Client: Which surface of the target does this binder cover?

Consultant: The target is FabZ, the 3-hydroxyacyl-[acyl-carrier-protein] dehydratase of bacterial fatty acid synthesis. The 73-residue minibinder lays its second and third helices across several FabZ strands, an adjoining helix and a loop. All structures and outcomes here are computed, so the verdicts reflect predictions rather than measured affinities.

Client: The target sequence is: MDVQLPIEAKDIQKLIPHRYPFLQLDRITAFEPMKTLTAIKNVSINEPQFQGHFPDLPVMPGVLIIEAMAQACGTLAILSEGGRKENEFFFFAGIDEARFKRQVIPGDQLVFEVELLTSRRGIGKFNAVAKVDGQVAVEAIIMCAKRVV

The starting binder, our first working design, is: RRIVDIIRDEMVNFKRENPDLSPEDYYAYYLFFIFLIAEAGDNGELSEEEVEFLRELLVDLFVAYLESWLRRQ

Predicted complex (target, then binder):
């Protein structure tokens, strides 16, 4: 099964449920089944989190970068299964070894590089990195859990 | 009381006390629990087995919340 790249935001909405309220991924640019995925997010001054974080110093919240990384991990899992099956979802379930190495600000493009490490009993464990200009901004180990809703 | 029991009770109580929160607002607290469990594991306050238990419970509580919320819409 061949996936046509890039996958645009409208088609990412077919893979993960996060449109309500927090779809973070703008585009999927690379995919290797059961192995890796690359996604991007453009950070823009008009995003709602910048109203409060922080009024005179816009900085992308670290927790939202982690959320975006988890969405990329879930997307890797779903695409590796051949697409989203009815009523099955991957939920962000845990994080280990999170490190925040540089601030991310409006005008930056986040590049998410995620790698599947293990998968068993509906739990996927991933290495995840978010980069800006080729430099690591955030890295973490992320777990996602598959559930039927 | 063990730390695992305190966190479990907080998660269960949060779900019980907030049936009418929107999924957006609920998910913000869900993320708080994700980081709380990770921190407690890193600090040695929870064993690996206890971390796995709480993570699975958290997801299952969220699924139950979503199912109930969707039925009331």
């Amino acid at each position: 099964m061949d996936v046509q790249l890039p996958i645009e935001a409208k088609d990412i909405q077919k893979l993960i449920p996060h449109r309500y309220p927090f779809l973070q991924l703008d585009r999927i640019t690379a995919f290797e089944p059961m192995k890796t995925l690359t996604a991007i997010k453009n950070v823009s001054i008009n995003e709602p989190q910048f109203q409060g974080h922080f009024p005179d110093l816009p900085v992308m919240p670290g927790v939202l970068i982690i959320e975006a990384m988890a969405q990329a991990c879930g997307t890797l899992a779903i695409l590796s299964e051949g697409g989203r099956k009815e009523n099955e979802f991957f939920f962000f379930a845990g994080i280990d070894e999170a490190r925040f190495k540089r601030q991310v600000i409006p005008g930056d493009q986040l590049v998410f590089e995620v790698e599947l490490l293990t998968s068993r009993r509906g739990i996927g464990k991933f290495n995840a990195v978010a980069k800006v200009d080729g430099q690591v901004a955030v890295e973490a180990i992320i777990m996602c859990a598959k559930r039927v809703v | 009381r063990r730390i695992v029991d305190i966190i479990r009770d907080e998660m269960v109580n949060f779900k019980r006390e907030n049936p009418d929160l929107s999924p957006e607002d609920y998910y913000a607290y869900y993320l708080f629990f994700i980081f709380l469990i990770a921190e407690a594991g890193d600090n040695g306050e929870l064993s690996e087995e206890e971390v796995e238990f709480l993570r699975e419970l958290l997801v299952d509580l969220f699924v139950a919340y979503l199912e109930s919320w969707l039925r009331r819409q």

Give a verdict on Ile3→Lys + Tyr27→Ala + Leu31→Ile in the binder: tighter, looser, or the same?

Consultant: Much looser, by prediction. Tyr27 originally lies against target Phe22 and hydrogen-bonds to target Glu67, Leu31 meets target Phe92, and Ile3 has no lasting contact. The variant cannot be placed reliably on FabZ, and no single substitution can be blamed.

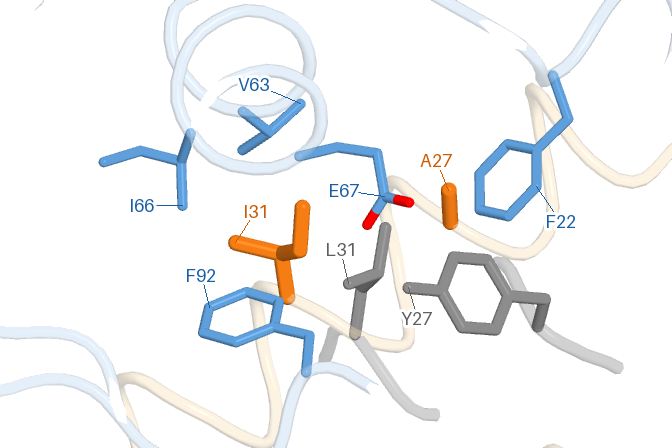
Leu31→Ile and Tyr27→Ala, with old side chains gray, new ones orange, and target Phe22, Val63, Ile66, Glu67 and Phe92 blue. In every panel, a dashed line is a polar contact in that particular model; only those that persist from model to model count as bonds in the text.

Client: Does Tyr27→Ala alone help or hurt?

Consultant: It hurts predicted binding. Alanine at this helix 2 position keeps neither the ring's packing nor the hydrogen bond to target Glu67. The drop is smaller than with the triple, suggesting that at least one of the other substitutions adds harm there.

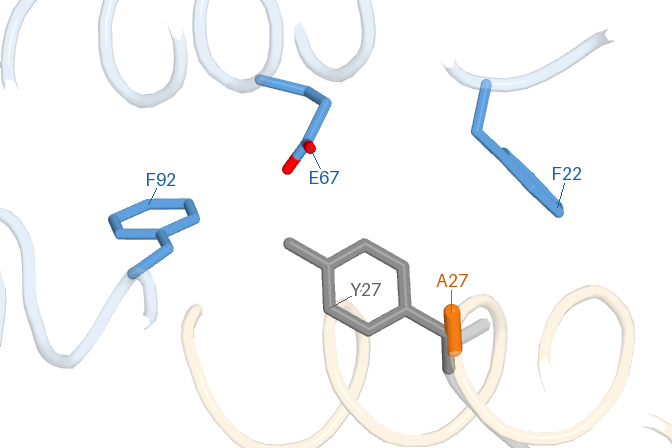
Tyr27→Ala beside target Phe22, Glu67 and Phe92.

Client: Does Val59→Tyr disrupt association with the target?

Consultant: Yes, severe disruption is predicted. Val59, on helix 3, nestles among target Phe91, Ala93, Ala145 and Arg147. With tyrosine no dependable bound arrangement emerges, probably because the ring is too large for that space.

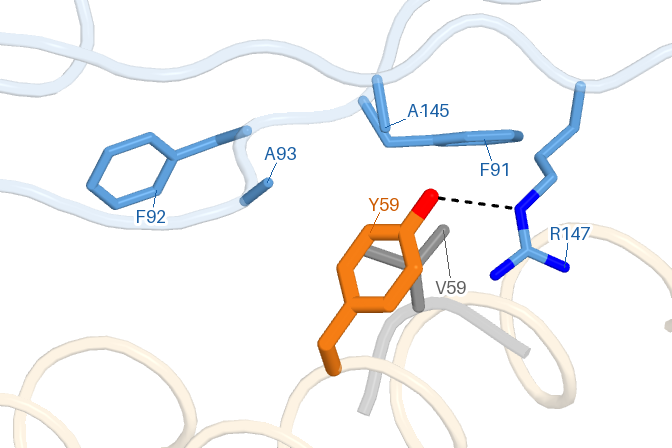
Val59→Tyr among target Phe91, Phe92, Ala93, Ala145 and Arg147.

Client: Would Glu24→Gln hurt the binder's grip?

Consultant: No, binding is expected to hold steady. Both side chains rest on Pro21 in a target loop, so the negative charge seems to matter little. The working design keeps glutamate.

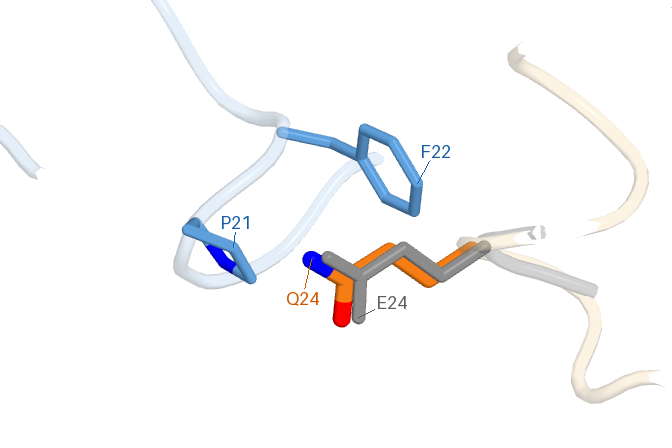
Glu24→Gln near target Pro21 and Phe22.

Client: Does Glu67→Arg make this a better or a worse binder?

Consultant: A better one, as modelled. The binder's Glu67, on helix 3, only grazes target Val148 and Val149. Arginine donates a hydrogen bond to the backbone of the first and lies against the second, plausibly thanks to its longer reach. This becomes the working design.

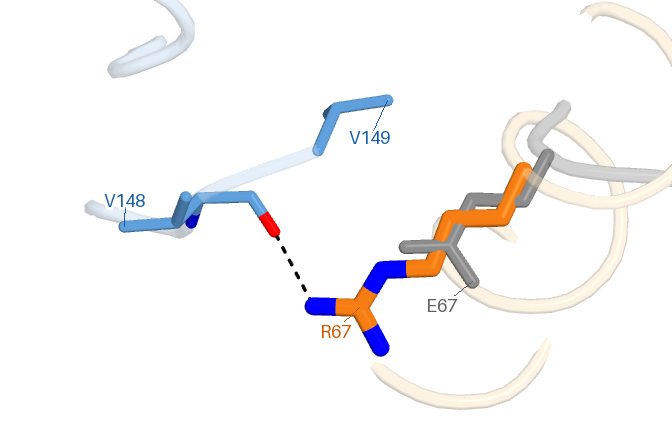
Glu67→Arg beside target Val148 and Val149.

Client: Your verdict on Ile34→Val: tighter, looser, or the same?

Consultant: Looser, the prediction says. Ile34 on helix 2 spans target Phe92, Ala93 and Gly94, whereas valine, one carbon smaller, retains only Phe92. Binder Tyr27 picks up contact with target Phe22, but apparently that does not offset the thinner packing.

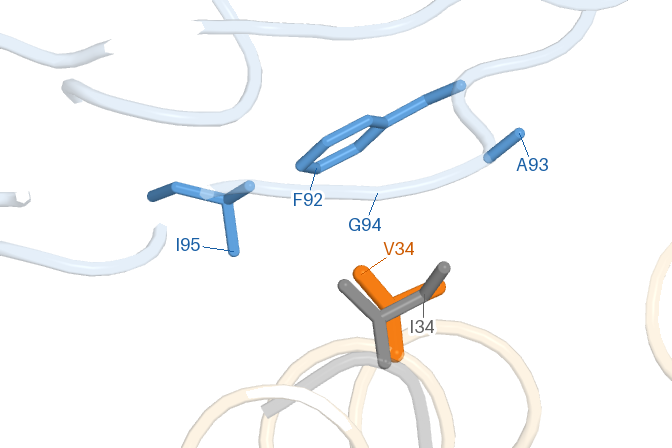
Ile34→Val against target Phe92, Ala93, Gly94 and Ile95.

Client: Does Phe62→Tyr help or hurt?

Consultant: Neither, as computed. Either ring on helix 3 leans on target Phe91, and the added hydroxyl finds no new partner. Phenylalanine stays in the working design.

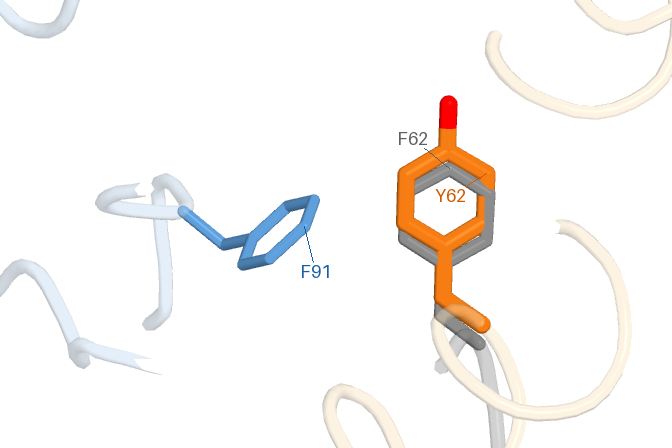
Phe62→Tyr next to target Phe91.

Client: Does Glu17→Asp + Tyr27→Gly + Ile34→Val disrupt association?

Consultant: Yes, predicted association is greatly disrupted. Glu17 on helix 1 has no stable contact, but Tyr27 engages target Glu67 and Ile34 covers the strand around target Phe92. The variant has no trustworthy placement. Trimming both contact residues is a likely cause, and glycine may also loosen the helix.

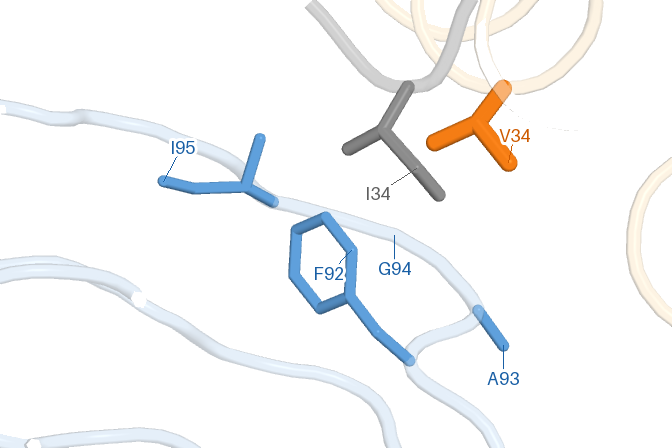
Ile34→Val with target Phe92, Ala93, Gly94 and Ile95.

Client: Would Glu24→Tyr + Glu56→Leu + Phe62→Tyr hurt the grip?

Consultant: No, it is predicted to improve it. In the working design Glu24 touches target Phe22, while tyrosine covers both Pro21 and Phe22. Glu56 only skims target Ile123 and Arg147, while leucine settles onto Ile123. Tyr62 keeps the contact with target Phe91, and binder Tyr27 regains target Phe22.

Since Phe62→Tyr alone is neutral, the added nonpolar contact at 24, 56 or both probably explains the gain. All three substitutions enter the working design.

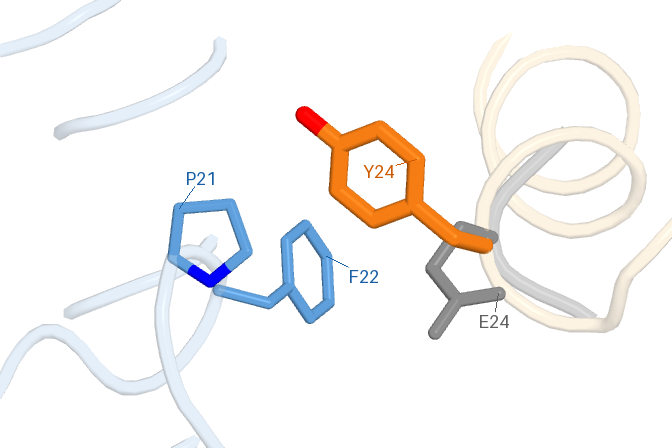
Glu24→Tyr beside target Pro21 and Phe22.

Client: Is the binder better or worse with Leu31→His + Leu56→Ile + Val63→Ile?

Consultant: Far worse, by prediction. His31 keeps leucine's contact with target Phe92 and adds a hydrogen bond to target Glu67. However, Ile56 hardly reaches target Ile123, binder residues 63 and 67 both lose target Val149, and Val59 loses target Phe91. One new hydrogen bond seems unable to repay the packing lost along helix 3, though the three effects cannot be separated.

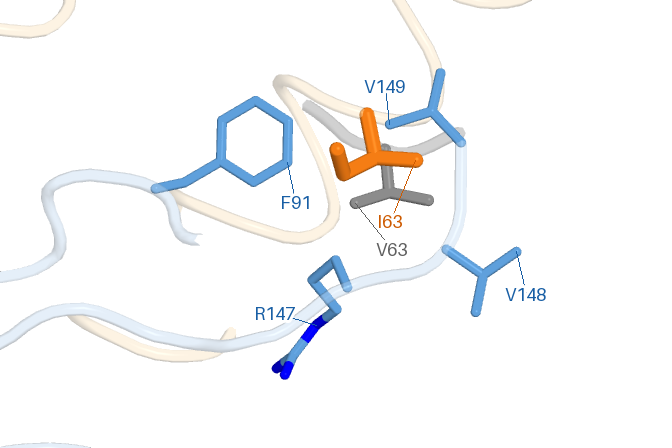
Binder Val63→Ile among target Phe91, Arg147, Val148 and Val149.

Client: Give a verdict on Gly41→Lys: tighter, looser, or the same?

Consultant: Tighter, as modelled. Glycine offers no lasting contact from helix 2, whereas lysine forms a salt bridge with target Asp96. Binder Asp42 also no longer sits close to that like charge. The improved charge pairing appears to outweigh Ala38 losing touch with target Ile95, and Lys41 joins the working design.

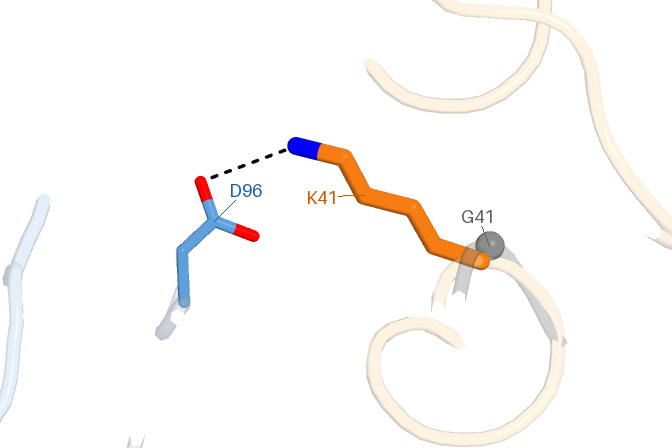
Gly41→Lys near target Asp96.

Client: Does Phe35→Met help or hurt?

Consultant: Neither, in the prediction. Phe35 on helix 2 meets a hydrophobic patch of target Val63, Ile66 and Ile95. Methionine keeps the latter two while binder Leu31 takes up target Val63, which may compensate. Phenylalanine is retained.

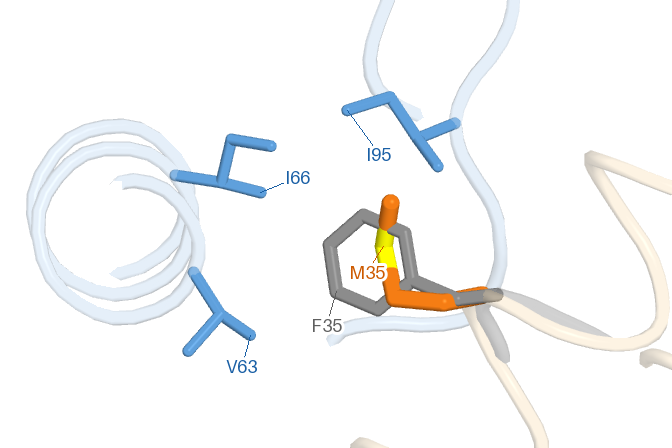
Phe35→Met among target Val63, Ile66 and Ile95.

Client: Does Tyr27→Gly + Ile34→Val + Leu70→Arg disrupt association?

Consultant: Yes, a large disruption is computed. Gly27 gives up target Glu67 and scarcely meets target Phe22. Residue 34 keeps target Phe92 but trades Ala93 for Gly94 and Ile95, and Arg70 rests on target Val149, which leucine only brushes. Binder Tyr30 and Leu31 also gain packing, on target Phe92 and Glu67 respectively. These additions apparently cannot make up for shrinking residues 27 and 34, each costly alone.

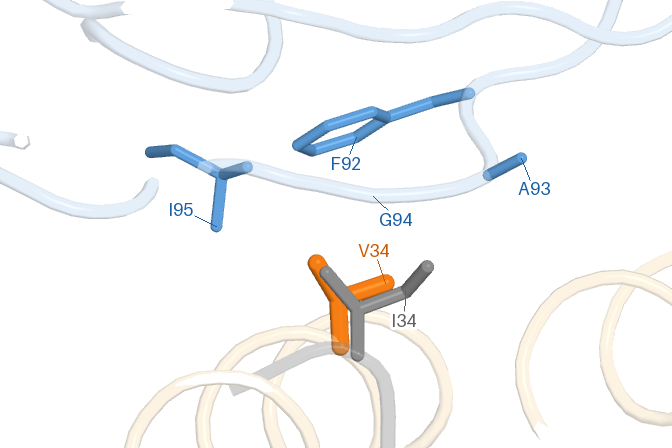
Ile34→Val alongside target Phe92, Ala93, Gly94 and Ile95.

Client: Would Asn43→Ala hurt the grip?

Consultant: No, predicted binding holds steady. Neither residue at this helix 2 position makes a persistent contact with FabZ, which fits the result. Asparagine stays.

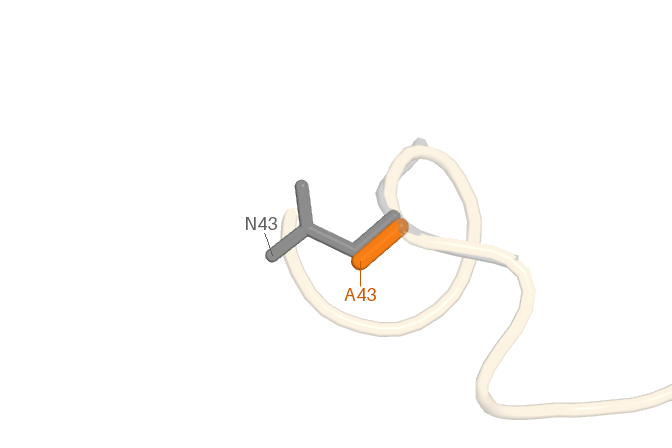
Asn43→Ala, with no target residue near enough to be drawn.

Client: Does Tyr30→Val + Lys41→Arg + Leu70→Met give a better or a worse binder?

Consultant: A worse one, as computed. Tyr30 on helix 2 hydrogen-bonds to the backbone of target Phe92, and valine, lacking the reach and the hydroxyl, loses contact. Arg41 preserves the salt bridge to target Asp96, and Met70 meets target Val149 more fully than leucine does. The lost hydrogen bond is the likeliest cause, though it is not isolated.

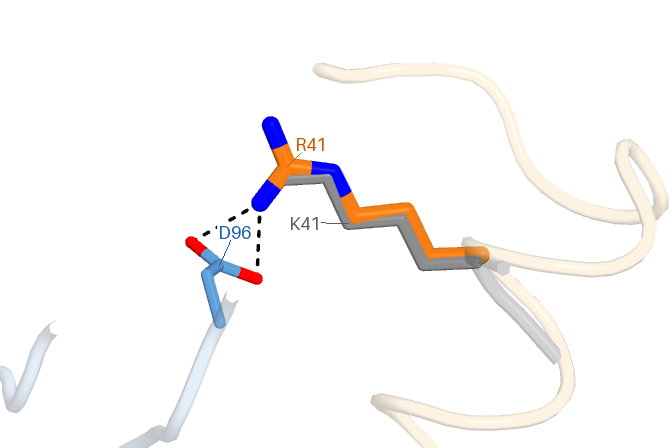
Lys41→Arg near target Asp96.

Client: Your verdict on Arg55→Lys: tighter, looser, or the same?

Consultant: Looser, by prediction. From helix 3, both residues lie along target Ala93, Gly94 and Met143 and pair with target Asp96, but only arginine hydrogen-bonds to the backbone of target Ile95. Its broad guanidinium group can serve two partners, which probably matters here. New packing by binder Ile34 and Ala38 on target Ile95, and by Leu56 on target Met143, does not close the gap.

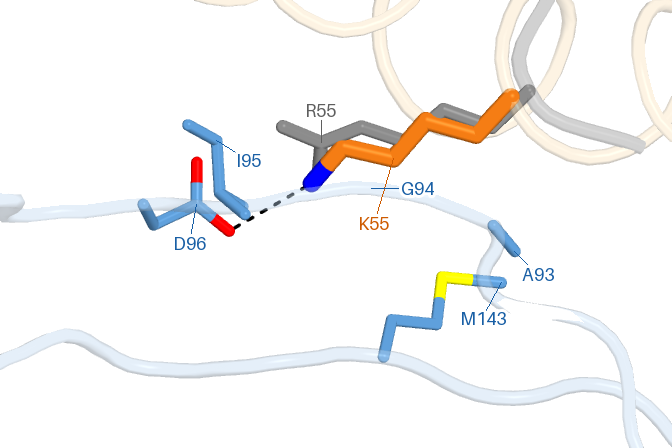
Arg55→Lys with target Ala93, Gly94, Ile95, Asp96 and Met143.

Client: Does Arg67→Lys help or hurt?

Consultant: Neither, as modelled. Lysine stays against target Val149 but drops the hydrogen bond to target Val148. That bond therefore looks dispensable, and the earlier gain over glutamate may come from packing or the change of charge. Arginine remains.

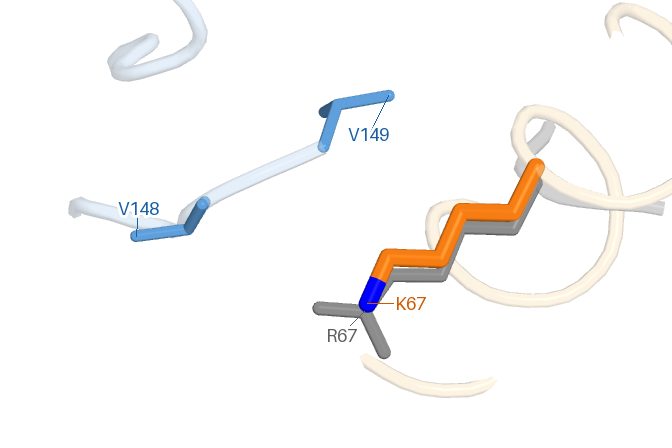
Arg67→Lys beside target Val148 and Val149.

Client: Does Val59→Met disrupt association?

Consultant: Yes, the predicted loss is large. Methionine still touches target Ala93, Ala145 and Arg147 but loses Phe91. Nearby, binder Arg55 comes off target Ala93, and Leu56 off target Ile123. As with tyrosine, a bigger side chain seems not to fit, perhaps propping helix 3 away from the strands.

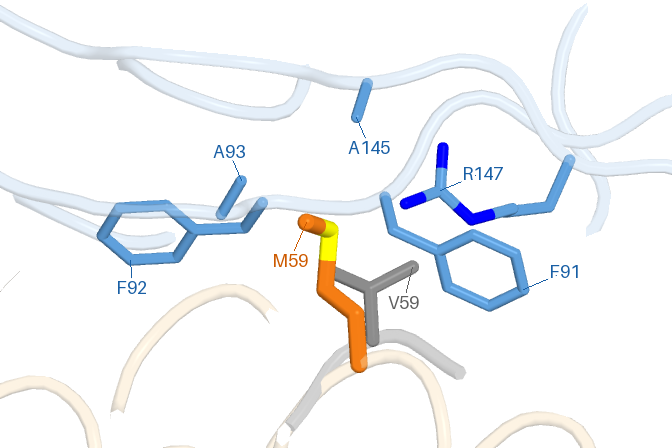
Val59→Met among target Phe91, Phe92, Ala93, Ala145 and Arg147.

Client: Would Tyr27→Arg hurt the grip?

Consultant: Yes, it is expected to weaken binding. Arginine keeps target Phe22 but loses tyrosine's packing and hydrogen bond with target Glu67. No salt bridge forms despite the opposite charges, suggesting that this site depends on the shape of the ring and the placement of its hydroxyl.

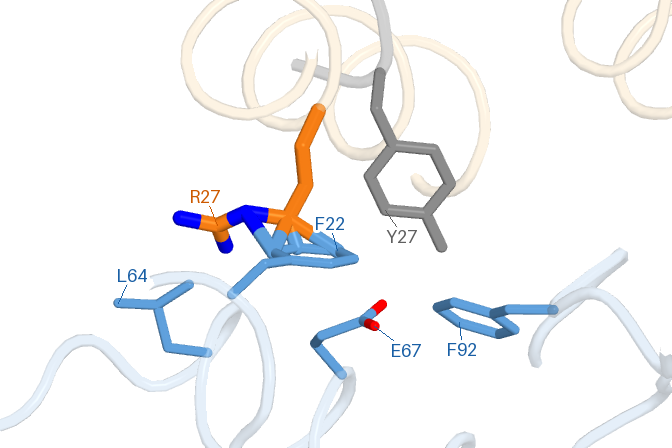
Tyr27→Arg with target Phe22, Leu64, Glu67 and Phe92.

Client: Which design comes out best overall?

Consultant: The one carrying Glu24→Tyr + Gly41→Lys + Glu56→Leu + Phe62→Tyr + Glu67→Arg. It is predicted to bind far better than the start, with a confidently modelled interface.

Its sequence is: RRIVDIIRDEMVNFKRENPDLSPYDYYAYYLFFIFLIAEAKDNGELSEEEVEFLRLLLVDLYVAYLRSWLRRQ

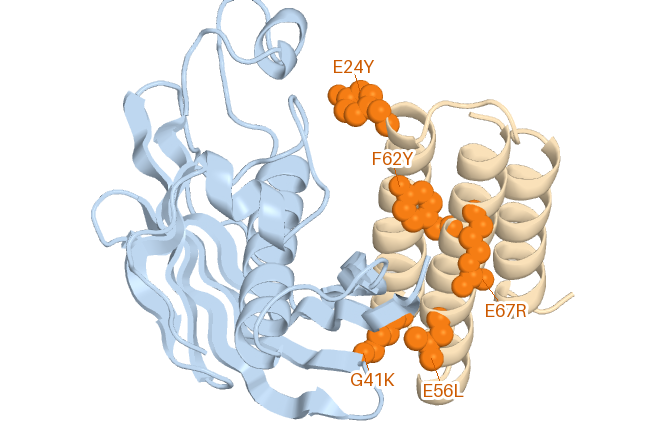
The whole final complex, with the target pale blue, the binder pale orange, and side chains that differ from the start as orange spheres.

Client: What does this target want from a binder?

Consultant: On binder helix 2, the predictions favor tyrosine at 27 for target Phe22 and Glu67, isoleucine at 34 over the strand, and a positive charge at 41 facing target Asp96. Tyrosine at 30 probably earns its place through the backbone of target Phe92, while the hydrophobic patch opposite 35 accepts phenylalanine or methionine.

On helix 3, they favor arginine at 55 for target Ile95 and Asp96, a compact valine at 59, phenylalanine or tyrosine at 62 against target Phe91, and arginine or lysine at 67 beside target Val149. Tyrosine at 24 and leucine at 56 look useful for covering nonpolar target surface, though their benefit is seen only in combination.

The predictions argue against enlarging 59, shortening 34, replacing Tyr27, or treating lysine as equivalent to arginine at 55.